Designing a nanobody against a Mesorhizobium GIY-YIG nuclease family protein

The target, a GIY-YIG nuclease family protein from an unclassified Mesorhizobium (possibly one domain of it): MRFYEYVYFIKPVGMDGPVKIGCTIDVQKRLRELEKSSPMQLEVAAFVRGGLGLERKLHAYFQASHSHGEWFHRSIALAHLIEKLRNGVAISDAIDLSGVKILRSGVLAASVRELRPDLFEVA

The starting nanobody, numbered sequentially along its chain: EVQLVESGGGVVQPGGSLRLSCVASRIDDDADLMAWYRQTPGNQRDWLATILYTGFTLYADSVKGRFTVSRDNAKNTVYLQMNSLRPEDTALYYCRDQSSPYWGQGTLVTVSS

The two are predicted to dock like this:
Amino acid sequence: MRFYEYVYFIKPVGMDGPVKIGCTIDVQKRLRELEKSSPMQLEVAAFVRGGLGLERKLHAYFQASHSHGEWFHRSIALAHLIEKLRNGVAISDAIDLSGVKILRSGVLAASVRELRPDLFEVA
Amino acid sequence: EVQLVESGGGVVQPGGSLRLSCVASRIDDDADLMAWYRQTPGNQRDWLATILYTGFTLYADSVKGRFTVSRDNAKNTVYLQMNSLRPEDTALYYCRDQSSPYWGQGTLVTVSS
Repeated sequence: MRFYEYVYFIKPVGMDGPVKIGCTIDVQKRLRELEKSSPMQLEVAAFVRGGLGLERKLHAYFQASHSHGEWFHRSIALAHLIEKLRNGVAISDAIDLSGVKILRSGVLAASVRELRPDLFEVA
Repeated sequence: EVQLVESGGGVVQPGGSLRLSCVASRIDDDADLMAWYRQTPGNQRDWLATILYTGFTLYADSVKGRFTVSRDNAKNTVYLQMNSLRPEDTALYYCRDQSSPYWGQGTLVTVSS
């Protein structure tokens, strides 16, 4: 039996955001852990197969909408990604991360933000 | 490659129940993310629910509370229990492994008096 890592998008129930973007091998356990320290009920908005590399690229891609920790405000781009993932669109088709680089120090650059800052405004 | 066969569709009155089945033709761990969709004529397929090999489930708001997805990994089978059926649930229902590009033929559910 193989196990898979998932990148998840978790948000408060009844709200559109903020959205936590993280990585886990056990989505159910991770949701329960997050709820223990949350004043709000949480739910999974979407998830996709992917590991720490994908998580890091997504964090860099959405950095302009960063709130705190691994939480991001719901931007237009993030809302579109979640919808596509819910509908079974493969991650490579749902978002273009080719302009995102992971540097030696972990600092990333994302060219899409420079061209379309409106996509990273809170929706 | 996974081949999936949906079954259990039929004609039912409003308020009734049906259980759909989705049987995978091979046994392996790759059938990890299984999902149900439905489609009405002239529309795109709508996602309804996803279930992981571990049993974790996620539901679309439109069916939460009325539909329950489950799986029996020993039988390579995923189920969709549909309760409190309404005429708007009339559709062709598909099961799909989300890691696969393949769609089955679907199973037709008709909700009418």

All structures and outcomes here come from a computer model, and none has been tested by experiment.

1. The edit T50→D, in the binder's CDR2, is strongly disfavored by the calculation. T50 lies against the target's F47, whereas the variant cannot be placed reliably on the target. An aspartate beside this aromatic ring would probably lose its surrounding water without finding a partner for its charge.

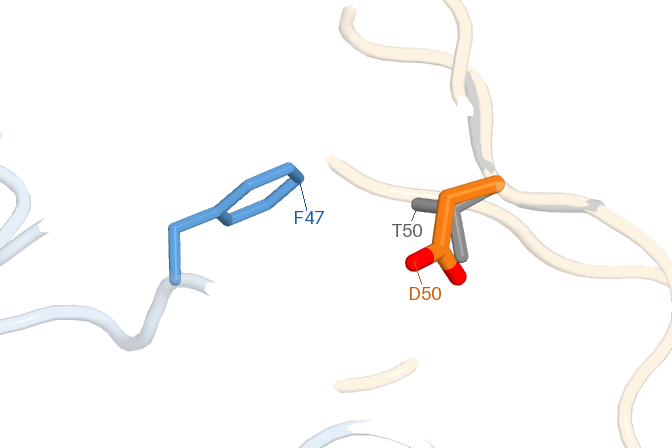
T50→D beside target F47, overlaid on the earlier pose, with the old side chain gray, the new one orange and the target blue. Throughout, dashed lines are the polar contacts of just the one model drawn; only those that persist from model to model count as bonds in the text.

2. With D29→I and D30→S in CDR1, the design is expected to be a much weaker binder. D29 touches the target's M1 and hydrogen-bonds to its R2 backbone, while D30 hydrogen-bonds to target Y4 and, through a backbone bond, to R49. The variant's binding mode is uncertain. Removing acidic groups near arginines may be costly, but neither edit can be blamed separately.

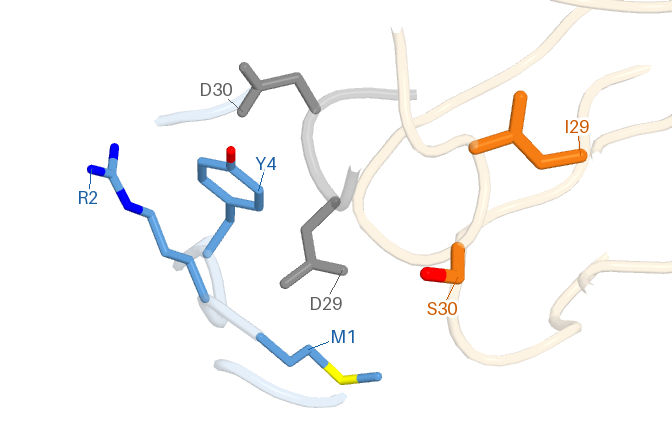
D29→I and D30→S near target M1, R2 and Y4, overlaid on the earlier pose.

3. D32→W in CDR1 gives a far poorer predicted binder. The aspartate rests against target Y4, hydrogen-bonds to Y6 and forms a salt bridge with R49. Tryptophan is bulky and uncharged, so it cannot reproduce this arrangement, which may be why no dependable complex emerges.

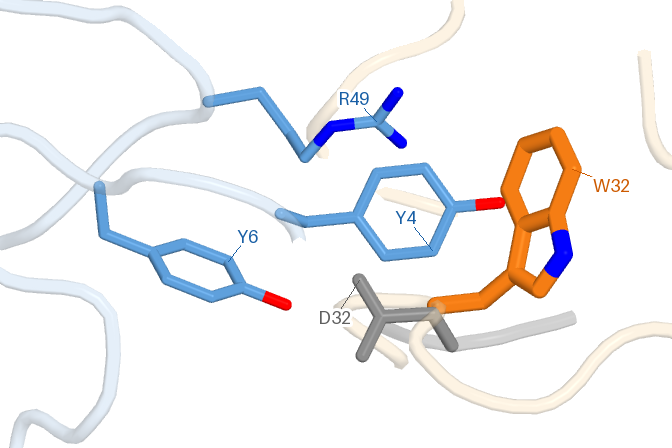
D32→W with target Y4, Y6 and R49.

4. S99→W in CDR3 is disfavored by the calculation. Serine only grazes the target's R49, and with tryptophan the model is unsure where the nanobody sits. A large ring may not fit at this edge of the interface.

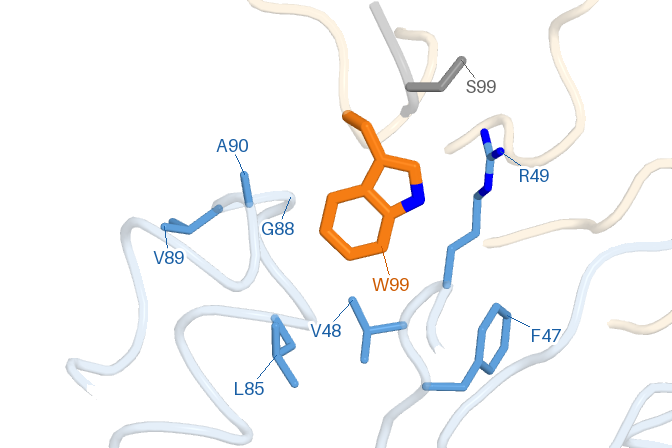
S99→W near target F47, R49, L85 and G88.

5. For D32→M, the expectation is a much weaker binder. Again there is no trustworthy placement. Methionine is slimmer and more flexible than tryptophan, so bulk alone is an unlikely explanation. Both lack the carboxylate that engages target Y6 and R49.

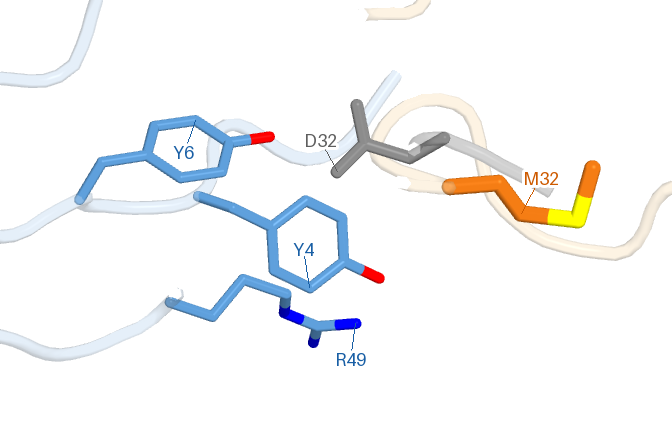
D32→M with target Y4, Y6 and R49.

6. Together, L33→I in CDR1 and Y53→L in CDR2 make a better predicted binder, which becomes the working design. Isoleucine keeps leucine's contacts with target Y6 and F47 but gives up R49. Neither residue at 53 has a lasting target contact. Elsewhere, the binder's K64 gains a salt bridge with target E43, and its Q98 meets target G88. The pair may help the nanobody settle differently, though their contributions cannot be separated.

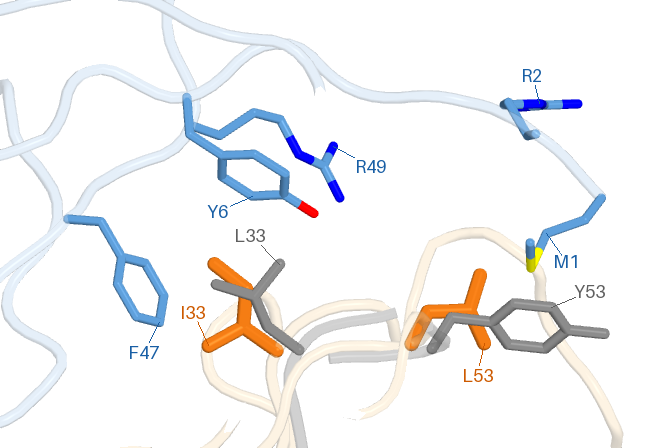
L33→I and Y53→L with target M1, R2, Y6, F47 and R49.

7. D30→S with L53→P leaves predicted binding about the same, and neither edit is kept. D30 by now only brushes target Y4 and R49, and serine similarly brushes R2 and Y4. Proline comes lightly against target M1 and Y6. The binder's D29 loses a backbone hydrogen bond to Y4, and the K64 bridge disappears, at no evident net cost. In this setting, position 30 can do without its charge.

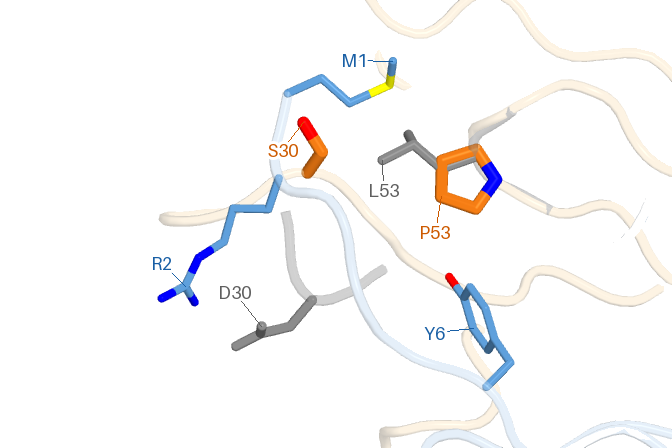
D30→S and L53→P near target M1, R2 and Y6, with the old binder overlaid on the new pose.

8. The design with I33→Q in CDR1 and Q98→S in CDR3 is expected to be a weaker binder. Glutamine at 33 still reaches target F47 but loses Y6, and the short serine at 98 no longer holds against target G88. A polar amide probably suits the aromatic patch less well than isoleucine, although either loss could matter.

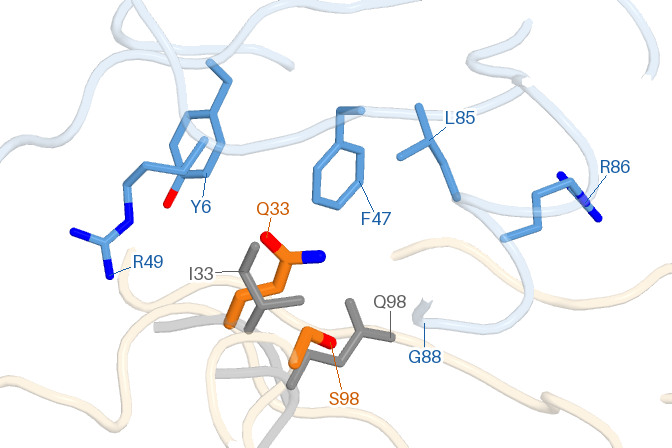
I33→Q and Q98→S with target Y6, F47 and G88.

9. Combining D32→H in CDR1 with F56→L in CDR2 yields a far poorer predicted binder. Histidine replaces the acid paired with target R49, and leucine replaces a ring that covers target V27, Q28, V44 and F47. The resulting complex is too uncertain to read, and either edit could be responsible.

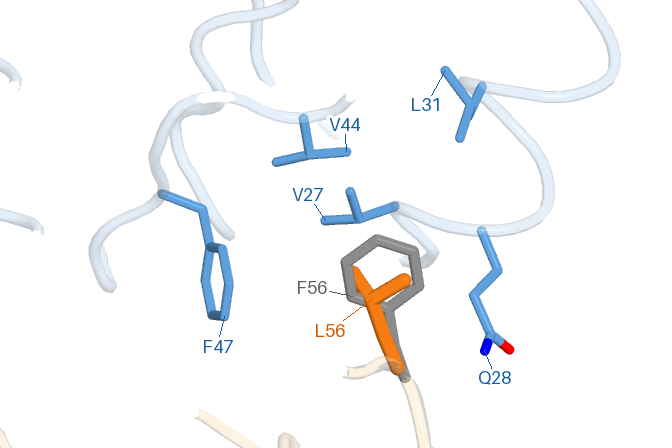
F56→L with target V27, Q28, V44 and F47.

10. L52→T in CDR2 is favored by the calculation and joins the working design. Threonine touches target Y6 and F47 just as leucine does, while the binder's D29 loses some contact with target R2. The contacts do not explain the gain, though a shorter side chain may fit more comfortably against the rings.

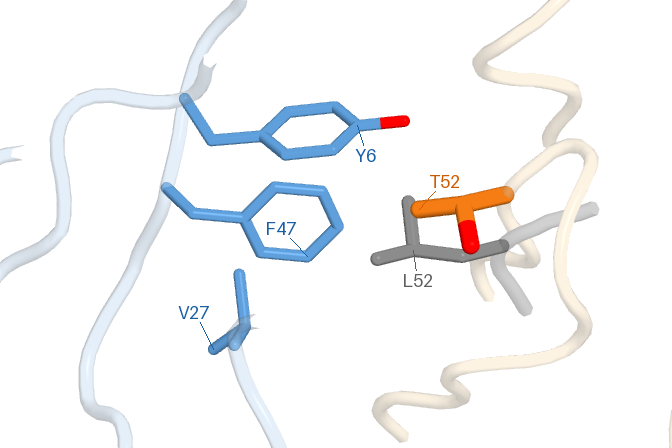
L52→T with target Y6, V27 and F47.

11. D30→I produces a much poorer predicted binder. In the current working design D30 forms a salt bridge with target R2, whereas isoleucine makes no persistent contact. Since serine was tolerated earlier, alongside another edit, the trouble may lie as much in adding a branched hydrophobic group as in losing the charge.

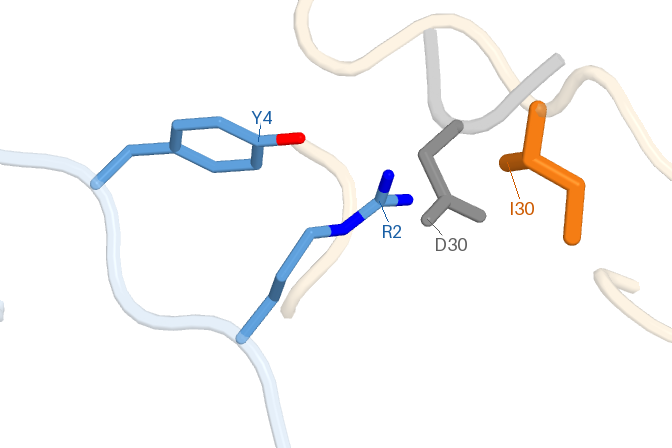
D30→I with target R2 and Y4.

12. With T50→F and L58→I, both in CDR2, the design is expected to be a much stronger binder, and it becomes the working design. F50 keeps the contact with target F47 and also reaches R86, while I58 retains V44 and F47. The binder's framework Y37 gains hydrogen bonds to the backbone of target R86 and G88. Less helpfully, binder W47 loses target N87, and binder D61 comes near the like-charged target E43. Fuller hydrophobic packing is a plausible explanation, but neither edit is tested alone.

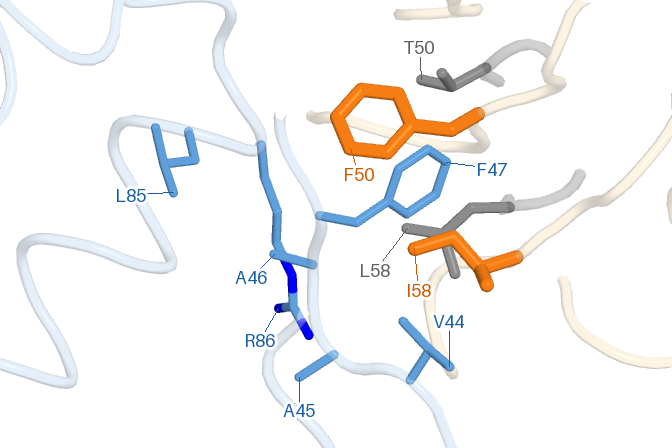
T50→F and L58→I with target V44, F47 and R86.

13. The calculation strongly disfavors I33→V. Isoleucine now spans target Y6, F47 and V48, but valine, one carbon smaller, reaches only F47. The binder also loses the D32 salt bridge to R49 and the T52 contact with Y6. I33 thus seems to support its neighbors as well as filling space.

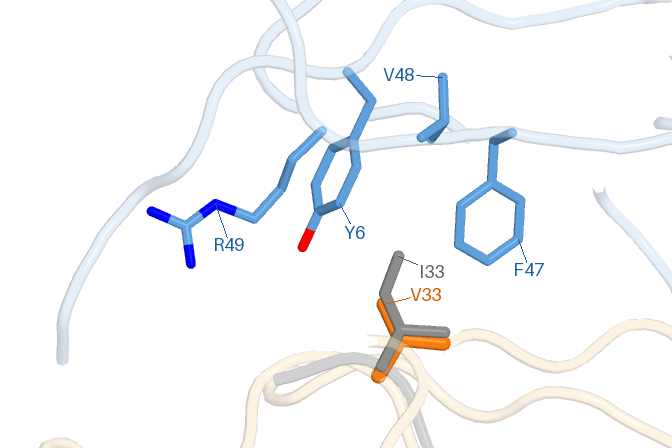
I33→V with target Y6, F47, V48 and R49.

14. F56→A is expected to make a far weaker binder. A methyl group cannot cover the surface that phenylalanine occupies on target V27, Q28, V44 and F47, and the model finds no convincing placement. This single edit suggests that the ring is an anchor.

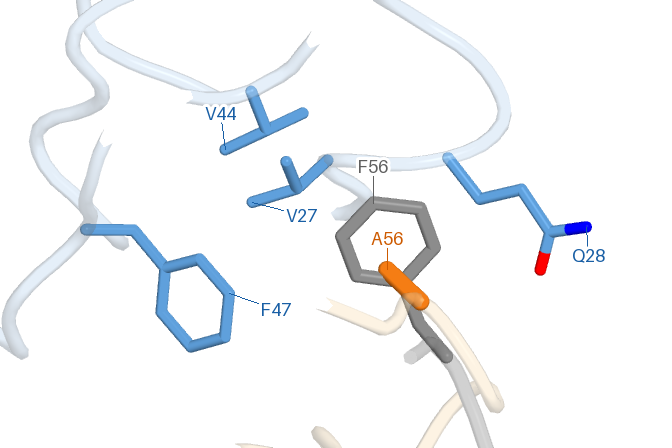
F56→A with target V27, Q28, V44 and F47.

15. Making D30→E and T52→V together gives a poorer predicted binder. D30 here only skims target R2 and Y4, and glutamate skims Y4 alone. Valine keeps threonine's contacts with target Y6 and F47, but the binder's F56 slips off F47. Threonine's hydroxyl may matter, since valine has nearly the same shape, but the edit at 30 leaves that open.

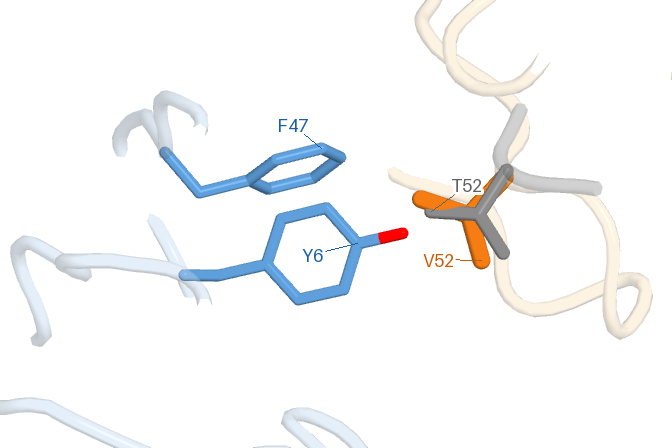
T52→V with target Y6 and F47.

16. The pair D32→E and L53→I is heavily disfavored by the calculation. Glutamate preserves the contacts with target Y4 and Y6, including the hydrogen bond, and the salt bridge with R49. Position 53 loses only a faint touch on Y4. These contacts do not account for so large a drop; strain from the longer acid or the branched isoleucine is possible.

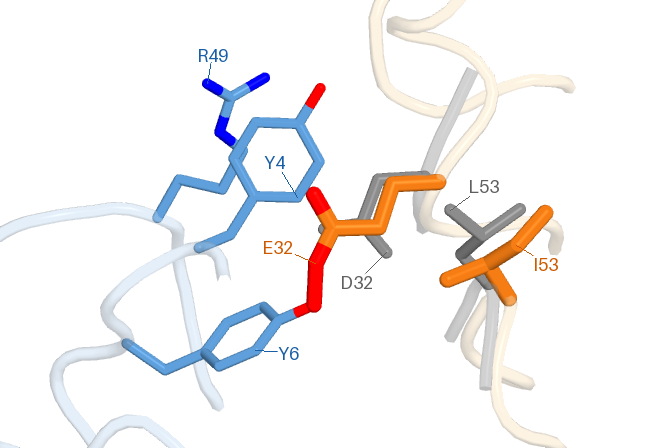
D32→E and L53→I with target Y4, Y6 and R49.

17. D29→K in CDR1 and R96→T in CDR3 result in a much poorer predicted binder. D29 has a salt bridge and a backbone hydrogen bond with target R2, and R96 lies against target G88 and hydrogen-bonds to its backbone. Neither replacement keeps a stable contact, and the bridge from D32 to R49 also breaks. New contacts from binder L53 to Y4 and Q98 to the F47 backbone do not compensate. Repulsion between lysine and R2, threonine's short reach, or both may be responsible.

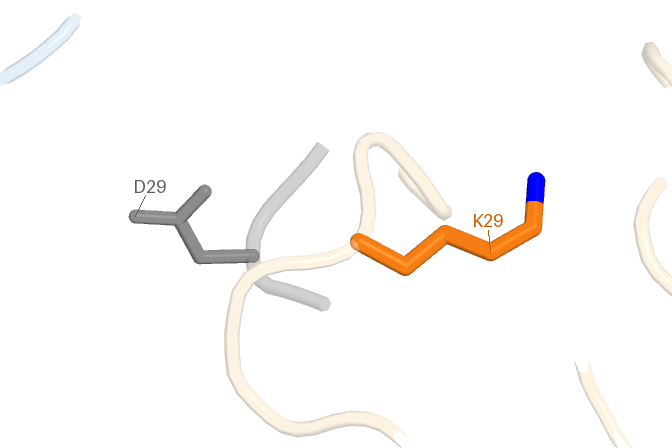
D29→K, with the old binder overlaid on the new pose and no target residue close enough to draw.

18. With F56→W, a much weaker binder is expected. The variant has no well-defined position on the target. Tryptophan is still aromatic, but may be too large for the site formed by target V27, Q28, V44 and F47. Taken with the alanine result, this suggests a close fit to phenylalanine.

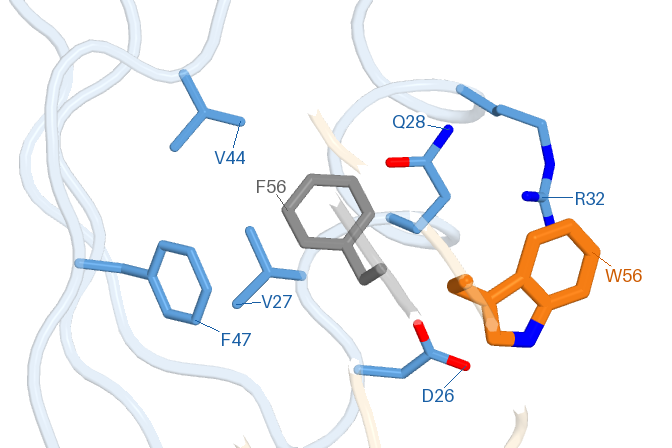
F56→W with target V27, Q28, V44 and F47.

The best design overall is design 12, carrying L33→I, T50→F, L52→T, Y53→L and L58→I. It is a far better predicted binder than the start, with a confidently modelled interface.

Its sequence: EVQLVESGGGVVQPGGSLRLSCVASRIDDDADIMAWYRQTPGNQRDWLAFITLTGFTIYADSVKGRFTVSRDNAKNTVYLQMNSLRPEDTALYYCRDQSSPYWGQGTLVTVSS

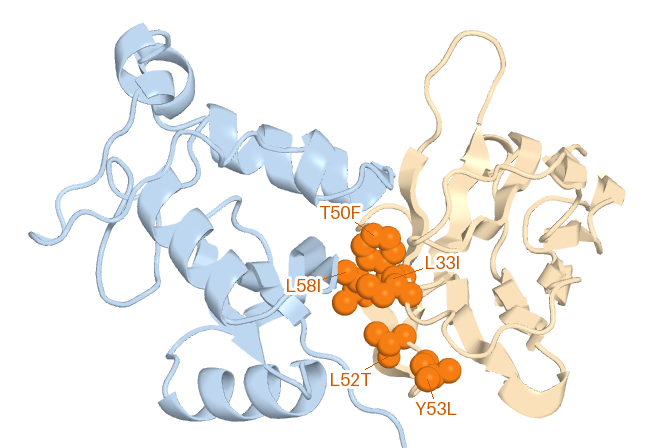
The final complex, with the target pale blue, the binder pale orange and the side chains that differ from the start as orange spheres.

The predictions favor a closely fitted, largely hydrophobic surface around the target's F47 and neighboring Y6 and V44. On the binder, this means isoleucine at 33, a compact threonine at 52, phenylalanine at 56, and phenylalanine at 50 together with isoleucine at 58. Size matters: valine at 33 appears too small, and position 56 accepts neither alanine nor tryptophan.

Around this core, the predictions favor polar partners. Binder D32 pairs with target Y6 and R49, and every design replacing it fares much worse. Binder D29 meets target R2, Y37 and R96 hydrogen-bond to the target backbone around R86 and G88, and K64 pairs with target E43, although the edits do not isolate these contributions. The calculations advise against an acid at 50, isoleucine at 30, a bulky ring at 99, and any assumption that a chemically conservative edit is harmless.